The starting design is an antibody Fv set against helices and neighboring loops of a bacterial addiction module antidote protein of the HigA family.

Target sequence: MTTQMFDPPHPGEIIKELCLDPLGLSVTEAAEALGVSRKTLSSILNGRAGISPEMAIRLSKAFDTTPESWMNQQAQYDLWQAQQVAGSIKVKRLYAA

Starting design: VH: EVQLQESGPSLVKPSQTLSLTCSVTGDPNKYDDYNWIRKFPGNKLEYMGYIFDNGKTDYSPSLKSRISITRDTSKNQHYLQLNSVTSEDTATYYCASLDPEKDIGLDYWGQGTTLTVSS VL: DIVMTQSHKFMSTSVGHRVSITCKASQDIDDFLAWYQQKPGQSPKLLIYWADSRYTGVPDRFTGSGSGTDFTLTISNVQSEDLADYFCQQYDDDLFTFGGGTKLEIK

Co-folded model of the target and the binder:
């Protein structure tokens, strides 16, 4: 049993619900403040792209969070998605007793 | 449901200024971008330019020297002005909206208004 | 400025057949490509966005494909009501550009 979140939301949902909506920010306004194109931000918000380390830093500066929290959210999402097909991943055990 | 309607003159003389209005109803609190597009008699579409929800504009390079797009958010209207028109500006003019959050292209279009430039 | 090229200005087919309309971008636009249908006397209607996602209410016989620079709209089981102009459009840049259009005629 993992201590990770069950079926975590894509980080884009977290950005929208916890950062943009509470401040009444449009995608246009947020992208400008983050120093990225609207396409870059909308791709993340729509779950089409993940949060890069550079984006994690931009988000942390804009919303007074840590880059680590964003990277952890992305990793939890990615791991959960991979685990849904984990049965098809064939790996030899290299563990020594 | 967002609805868009173009209005303005159907005939303008060469060298005059074309002025069109796009009226928006159905969702006045949306953060949509507004766009102007025209269709020429040869059935080609030309993207003319946009105005973002923060008032930022940009225009097709071929039109930059004579185009202006503005908005009045209190009236839910945005406007196209094209200076120094010639017969090559004869077209059907459309306004269209885009929700930058969804980023799915131009999902709402007006009915279009045909404008002829002729002496 | 991103140039969108539709190499076939006219295409003709029969009801029940399959047709593919192509579109080429002058640079990599990822999947930021939309297809529009414009029937005579009507405004353009969004068919496909993100290169391969159908807009609400679009029949599943309309299929988009491609990424990067080469894109295709495929209409399977063509119906008489599919008589229209079809335009591709890039929206990778904030200044959009349209392809030259392809008129689909149905016998």
């Amino acid at each position: 049993m993992t201590t990770q979140m069950f079926d975590p939301p894509h980080p884009g949902e977290i950005i929208k619900e916890l950062c943009l909506d509470p401040l009444g920010l449009s995608v246009t306004e947020a992208a400008e403040a983050l120093g990225v194109s609207r396409k870059t931000l909308s791709s993340i918000l729509n779950g089409r792209a993940g949060i890069s380390p550079e984006m994690a830093i931009r988000l942390s500066k804009a919303f007074d969070t840590t880059p680590e929290s964003w990277m952890n959210q992305q990793a939890q999402y990615d791991l959960w998605q991979a685990q849904q097909v984990a049965g098809s991943i064939k790996v030899k055990r290299l563990y020594a007793a | 449901e967002v609805q868009l309607q173009e209005s303005g003159p159907s005939l303008v003389k060469p060298s005059q200024t074309l002025s069109l209005t796009c009226s928006v109803t159905g969702d006045p609190n949306k953060y949509d971008d507004y766009n102007w597009i025209r269709k020429f008699p040869g059935n080609k579409l030309e993207y003319m330019g946009y105005i973002f929800d923060n008032g930022k504009t940009d225009y097709s390079p071929s039109l930059k020297s004579r185009i202006s797009i503005t908005r009045d958010t209190s009236k839910n209207q945005h406007y196209l002005q094209l200076n120094s028109v010639t017969s090559e500006d004869t077209a059907t003019y459309y306004c269209a909206s885009l929700d930058p959050e969804k980023d799915i292209g131009l999902d709402y279009w007006g009915q279009g208004t045909t404008l002829t430039v002729s002496s | 400025d991103i140039v969108m090229t539709q190499s076939h200005k006219f295409m003709s087919t029969s009801v029940g057949h399959r047709v593919s309309i192509t579109c080429k971008a002058s640079q990599d636009i990822d999947d930021f490509l939309a297809w529009y249908q414009q029937k005579p006397g009507q405004s353009p209607k969004l068919l496909i966005y993100w290169a391969d996602s159908r807009y609400t209410g679009v029949p599943d016989r309309f299929t988009g494909s491609g990424s990067g620079t080469d894109f295709t709209l495929t209409i399977s089981n063509v119906q008489s009501e599919d008589l229209a102009d079809y335009f591709c459009q890039q929206y990778d840049d904030d200044l959009f550009t349209f392809g030259g259009g392809t008129k689909l005629e149905i016998k």

All structures and outcomes here are computed, and none is measured. Numbering runs sequentially along each chain. Binder residues carry VH or VL, and unprefixed residues belong to the target.

Acidic binder residues meet basic ones on the target: VH D33 pairs with R38, VH E101 with K16, and VL D31 with R48. Among the aromatics, VH Y31 rests on S26, VH F52 on R38, VL F32 on K39, and VL W50 on N46 and R48. Each candidate is built from the best design so far, called the parent.

## VH E101D

What happens when VH E101D shortens an acid in CDR-H3? The candidate is a far poorer predicted binder, and the starting design remains the parent.

The glutamate lies against K16 and V27, forms a salt bridge with K16 and makes a backbone hydrogen bond to N46. With aspartate, no reliable binding arrangement emerges. Since the charge is unchanged, the extra reach of glutamate probably matters.

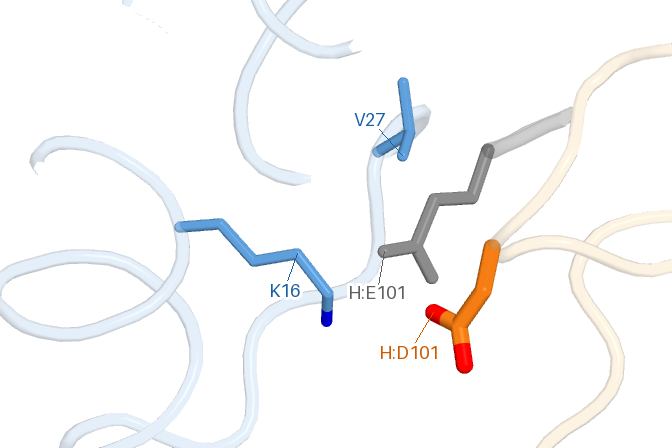
VH E101D beside target K16 and V27, with the old side chain gray, the new one orange and target residues blue. Here and below, any dashes link polar atoms that lie close in one sampled model; the discussion ignores those that don't recur across predictions.

## VH F52E and D53E

How does CDR-H2 take to VH F52E and D53E together? They give a better predicted binder, which becomes the parent.

VH E52 keeps the phenylalanine's packing against R38 and adds a salt bridge. VH E53 retains the hydrogen bond to S26, though it sits near the similarly charged E29. Elsewhere, VH N54 loses its hydrogen bond to E32 and VH D103 its packing against S42. The new charge pair may outweigh these costs, but neither mutation is tested alone.

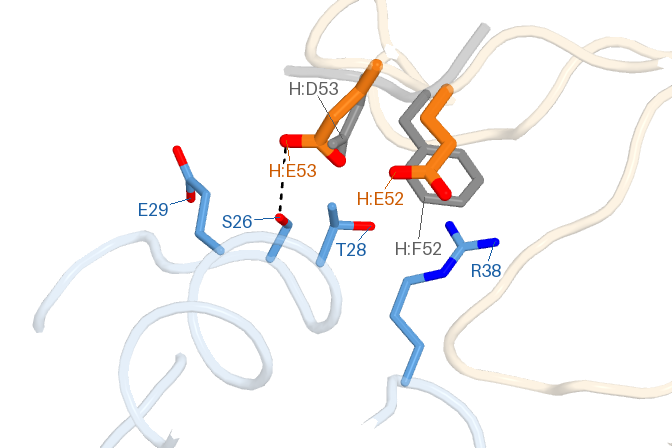
VH F52E and D53E with target S26, T28, E29 and R38.

## VH P100Y and VL D92E

What comes of pairing VH P100Y in CDR-H3 with VL D92E in CDR-L3? Predicted binding is far poorer, so both are dropped.

In the parent, the proline nestles against V27 and R38, while VL D92 only grazes K39. The candidate cannot be placed with confidence. A bulky tyrosine might crowd the site or reshape a loop that proline stiffens, although the VL mutation could also contribute.

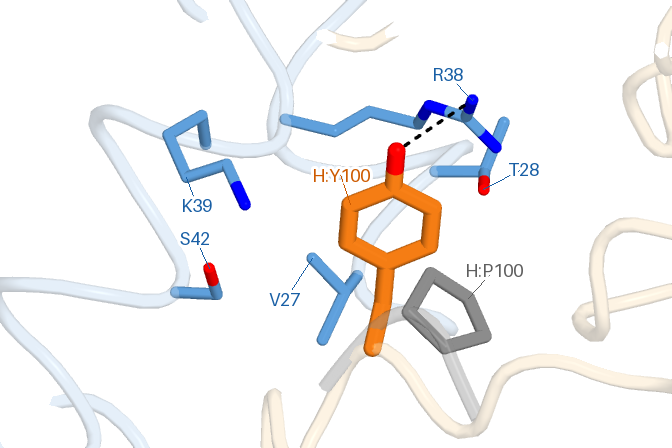
VH P100Y among target V27, T28, R38, K39 and S42.

## VH E53N, VH E101T and VL Y91A

Where do VH E53N, VH E101T and VL Y91A lead? They produce a far poorer predicted binder, and the parent stands.

The original residues hydrogen-bond to S26, pair with K16 and make a backbone hydrogen bond to K39, respectively. The candidate has no dependable pose to compare. Threonine lacks both the charge and the reach of VH E101, which fits the aspartate result, but any of the mutations may share the blame.

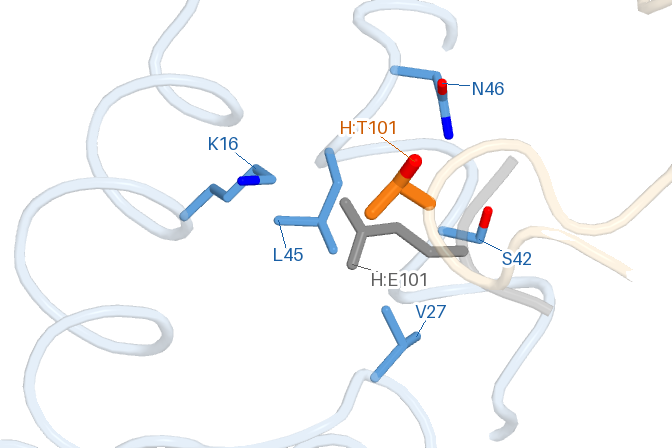
VH E101T with target K16, V27, S42, L45 and N46.

## VH E53R and VL W50F

Does reversing a charge with VH E53R, while shrinking a CDR-L2 ring with VL W50F, help or hurt? This candidate is a far poorer predicted binder and is set aside.

In the parent, VH E53 hydrogen-bonds to S26 and VL W50 covers N46 and R48. Arginine might seem a good neighbor for E29, yet no trustworthy complex appears. Disturbing the S26 bond or losing aromatic surface could each be responsible.

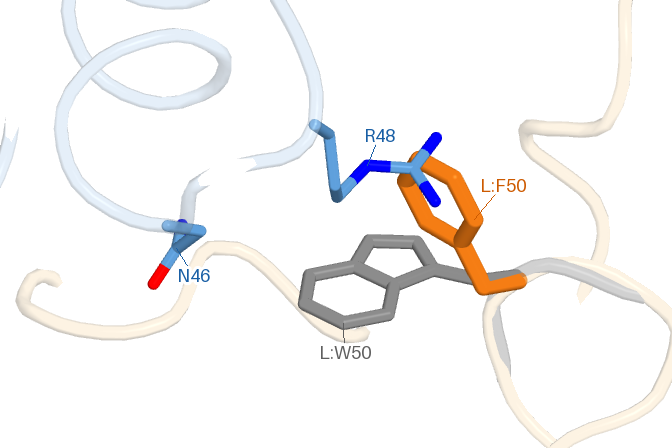
VL W50F near target N46 and R48, with the candidate laid onto the parent's pose.

## VH D103Y

What if VH D103Y trades a CDR-H3 acid for an aromatic ring? The result is a better predicted binder and the new parent.

The aspartate's salt bridge with K39 gives way to tyrosine packing against K39 and S42. VL D92 picks up a salt bridge and a backbone hydrogen bond to K39, and VH E101 gains a backbone bond to S42. The lysine thus gets a ring beside it while still having an acidic partner. That apparently outweighs the lost contacts of VH P100 with V27, VH K102 with N46 and VL Y91 with K39.

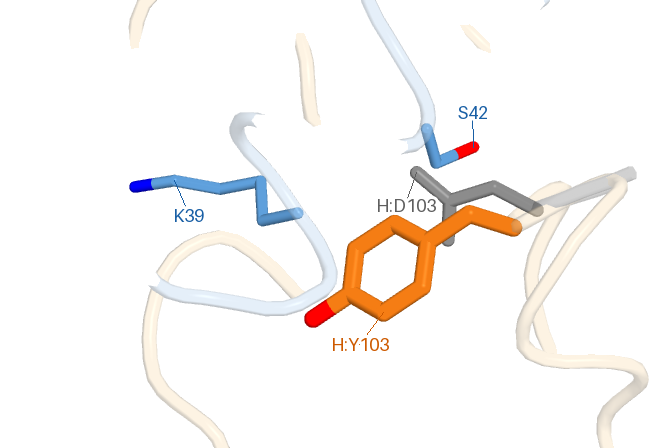
VH D103Y beside target K39 and S42.

## VH Y103F and VL Y91W

How do the aromatic swaps VH Y103F and VL Y91W fare? Together they make a poorer predicted binder, so both tyrosines stay.

Phenylalanine still lies against K39 and S42, and tryptophan, like the tyrosine it replaces, hardly reaches K39. The contacts do not explain the decline.

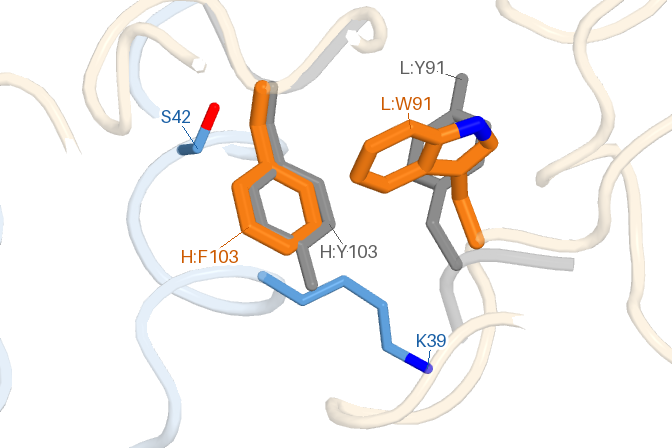
VH Y103F and VL Y91W with target K39 and S42.

## VH E52Y

What does returning a ring to CDR-H2 through VH E52Y do? Predicted binding is about the same, and the parent is kept.

Tyrosine packs against R38 as glutamate does, with a hydrogen bond replacing the salt bridge. VH K102 also regains its backbone bond to N46. A negative charge seems dispensable here, perhaps because VH D33 already supplies one to R38.

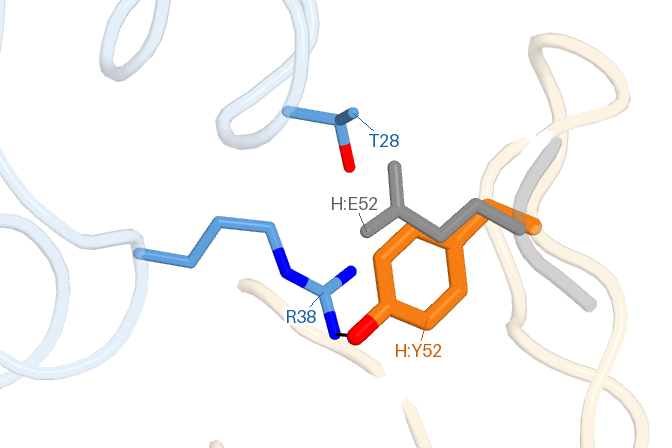
VH E52Y next to target T28 and R38.

## VH Y31R, VH E52W and VL D92N

What follows from combining VH Y31R in CDR-H1 with VH E52W and VL D92N? The candidate is a better predicted binder, and all three mutations carry forward.

VH R31 keeps the tyrosine's contact with S26 and adds a hydrogen bond to the backbone of G24. VH W52 gives up the salt bridge but still lies against R38, and a broad ring generally suits arginine's flat charged group. VL N92 keeps the backbone bond to K39 and replaces the salt bridge with a hydrogen bond. The gain belongs to the combination.

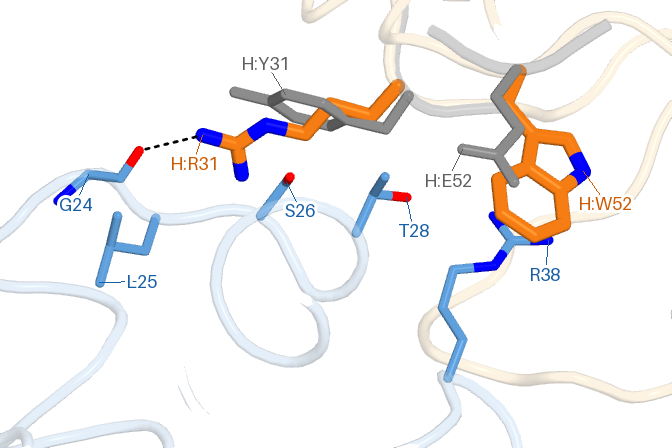
VH Y31R and E52W with target G24, L25, S26, T28 and R38.

## VH D33H

How does CDR-H1 respond to VH D33H? A far poorer predicted binder results, and the aspartate stays.

Histidine touches R38 and hydrogen-bonds to T28, which VH W52 now also contacts, but the salt bridge to R38 is gone. Backbone bonds from VH E101 to S42 and VL N92 to K39 disappear too. With VH position 52 now neutral, R38 probably depends on this acid.

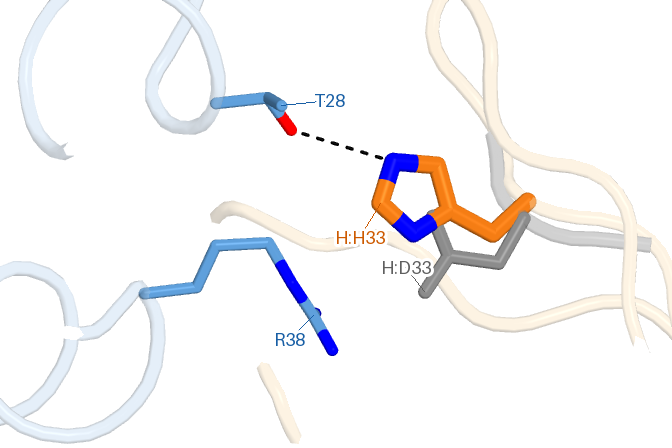
VH D33H beside target T28 and R38.

## VH N54Q, VH Y103V and VL N92D

What is the effect of VH N54Q, VH Y103V and VL N92D together? They leave a far poorer predicted binder, and none is kept.

VH Q54 hydrogen-bonds to E29, where asparagine only brushes T28 and E32, and VL D92 restores a salt bridge to K39. However, valine loses the tyrosine's hold on K39 and S42 and finds no lasting contact. VH R31 also lets go of G24 and S26, and VH E101 stops packing against K16. The lost packing plausibly costs more than the polar gains return.

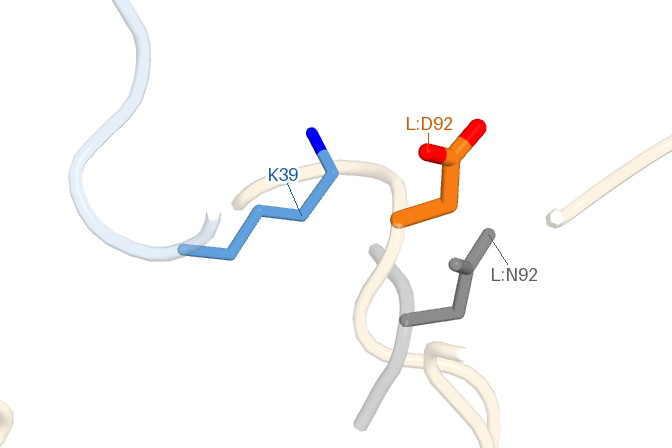
VL N92D beside target K39.

## VL D31W, W50E and N92D

What if VL D31W in CDR-L1 and VL W50E exchange acid and ring, accompanied by VL N92D? Predicted binding is poorer, leaving the parent in place.

R48 now packs against VL W31 and takes its salt bridge from VL E50, while VL D92 pairs with K39. The packing that VL W50 gives N46 is lost. This suggests that the placement of ring and acid matters, though no single mutation is isolated.

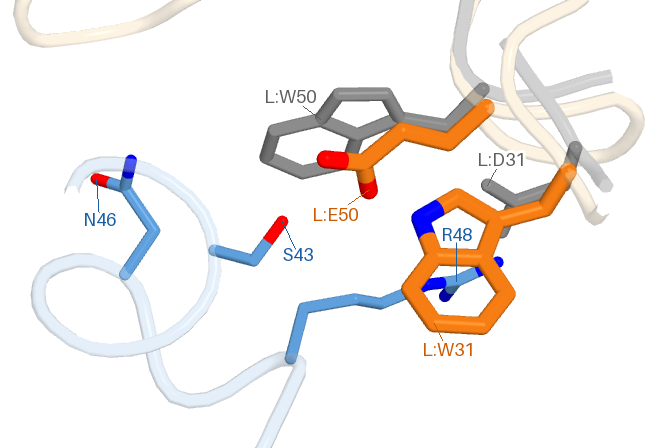
VL W50E and D31W with target S43, N46 and R48.

## VH D33E

How does a longer acid, VH D33E, compare? It yields a poorer predicted binder and is not adopted.

Glutamate keeps the salt bridge and packs against R38, which also gains a salt bridge from VL D94 but loses contact with VH P100. The longer side chain may nudge the arginine out of place. The setback is smaller than with histidine, suggesting that both charge and length count.

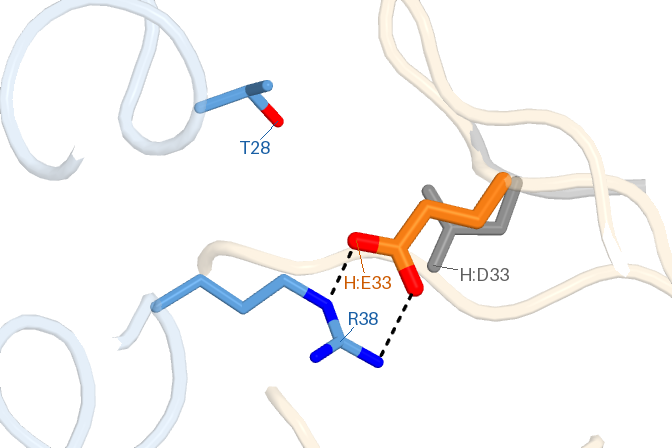
VH D33E near target T28 and R38.

## VH Y103L and VL N92H

What do VH Y103L and VL N92H bring? The pair makes a poorer predicted binder, so the parent holds.

Leucine still meets K39 and S42, and histidine preserves the asparagine's bonds to K39. Nearby, VH P100 gains contact with V27, VH E101 gains contact with L45, and the backbone bond to S42 shifts from VH E101 to VH P100. These contacts offer no clear reason for the decline.

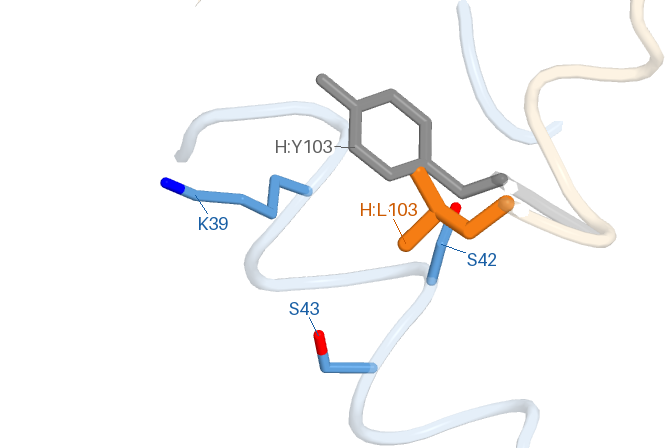
VH Y103L with target K39, S42 and S43.

## VH R31K

Does exchanging basic residues through VH R31K matter? The candidate is a comparable predicted binder, and the parent keeps its arginine.

Lysine still rests on S26 but lacks the hydrogen bond to the G24 backbone, while VH E53 gains packing against T28. The G24 bond appears either minor or readily offset.

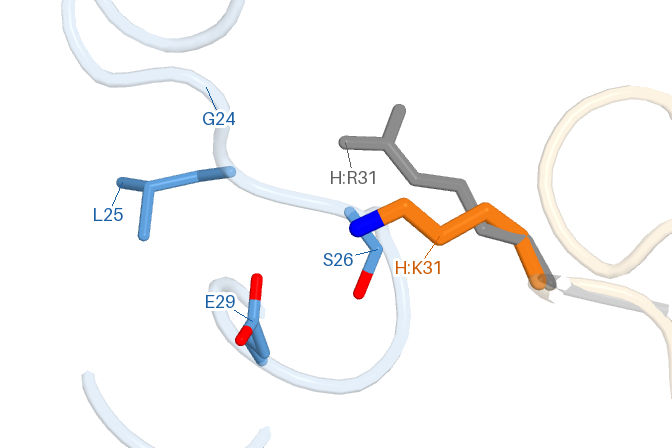
VH R31K beside target G24, L25, S26 and E29.

## The resulting design

The best design carries VH Y31R, F52W, D53E and D103Y, together with VL D92N. It is a far better predicted binder than the starting design, and its interface is modelled with confidence.

Final design: VH: EVQLQESGPSLVKPSQTLSLTCSVTGDPNKRDDYNWIRKFPGNKLEYMGYIWENGKTDYSPSLKSRISITRDTSKNQHYLQLNSVTSEDTATYYCASLDPEKYIGLDYWGQGTTLTVSS VL: DIVMTQSHKFMSTSVGHRVSITCKASQDIDDFLAWYQQKPGQSPKLLIYWADSRYTGVPDRFTGSGSGTDFTLTISNVQSEDLADYFCQQYNDDLFTFGGGTKLEIK

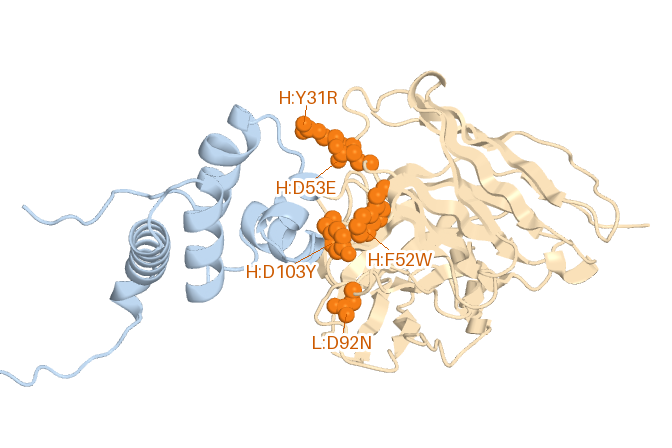
The whole final complex, with the target pale blue, the binder pale orange and side chains that differ from the start as orange spheres.

## What this target wants

The predictions favor acids of the proper length facing the target's basic residues, with aromatic rings alongside. The clearest preferences are glutamate at VH 101 for K16, aspartate at VH 33 for R38, and tyrosine over aspartate at VH 103 against K39 and S42. Combined mutations give weaker support for keeping VH P100 against R38, VL D31 paired with R48, and VL W50 over N46 and R48.

Other positions look more flexible. VH 52 accepts an acid or a ring that packs against R38, and VH 31 takes arginine or lysine beside S26. The best design also meets S26 with VH E53, and K39 with VL F32 and a polar VL N92, though their separate contributions are untested.

The predictions argue against shortening VH E101, lengthening or neutralizing VH D33, and assuming that an added salt bridge will repay lost packing.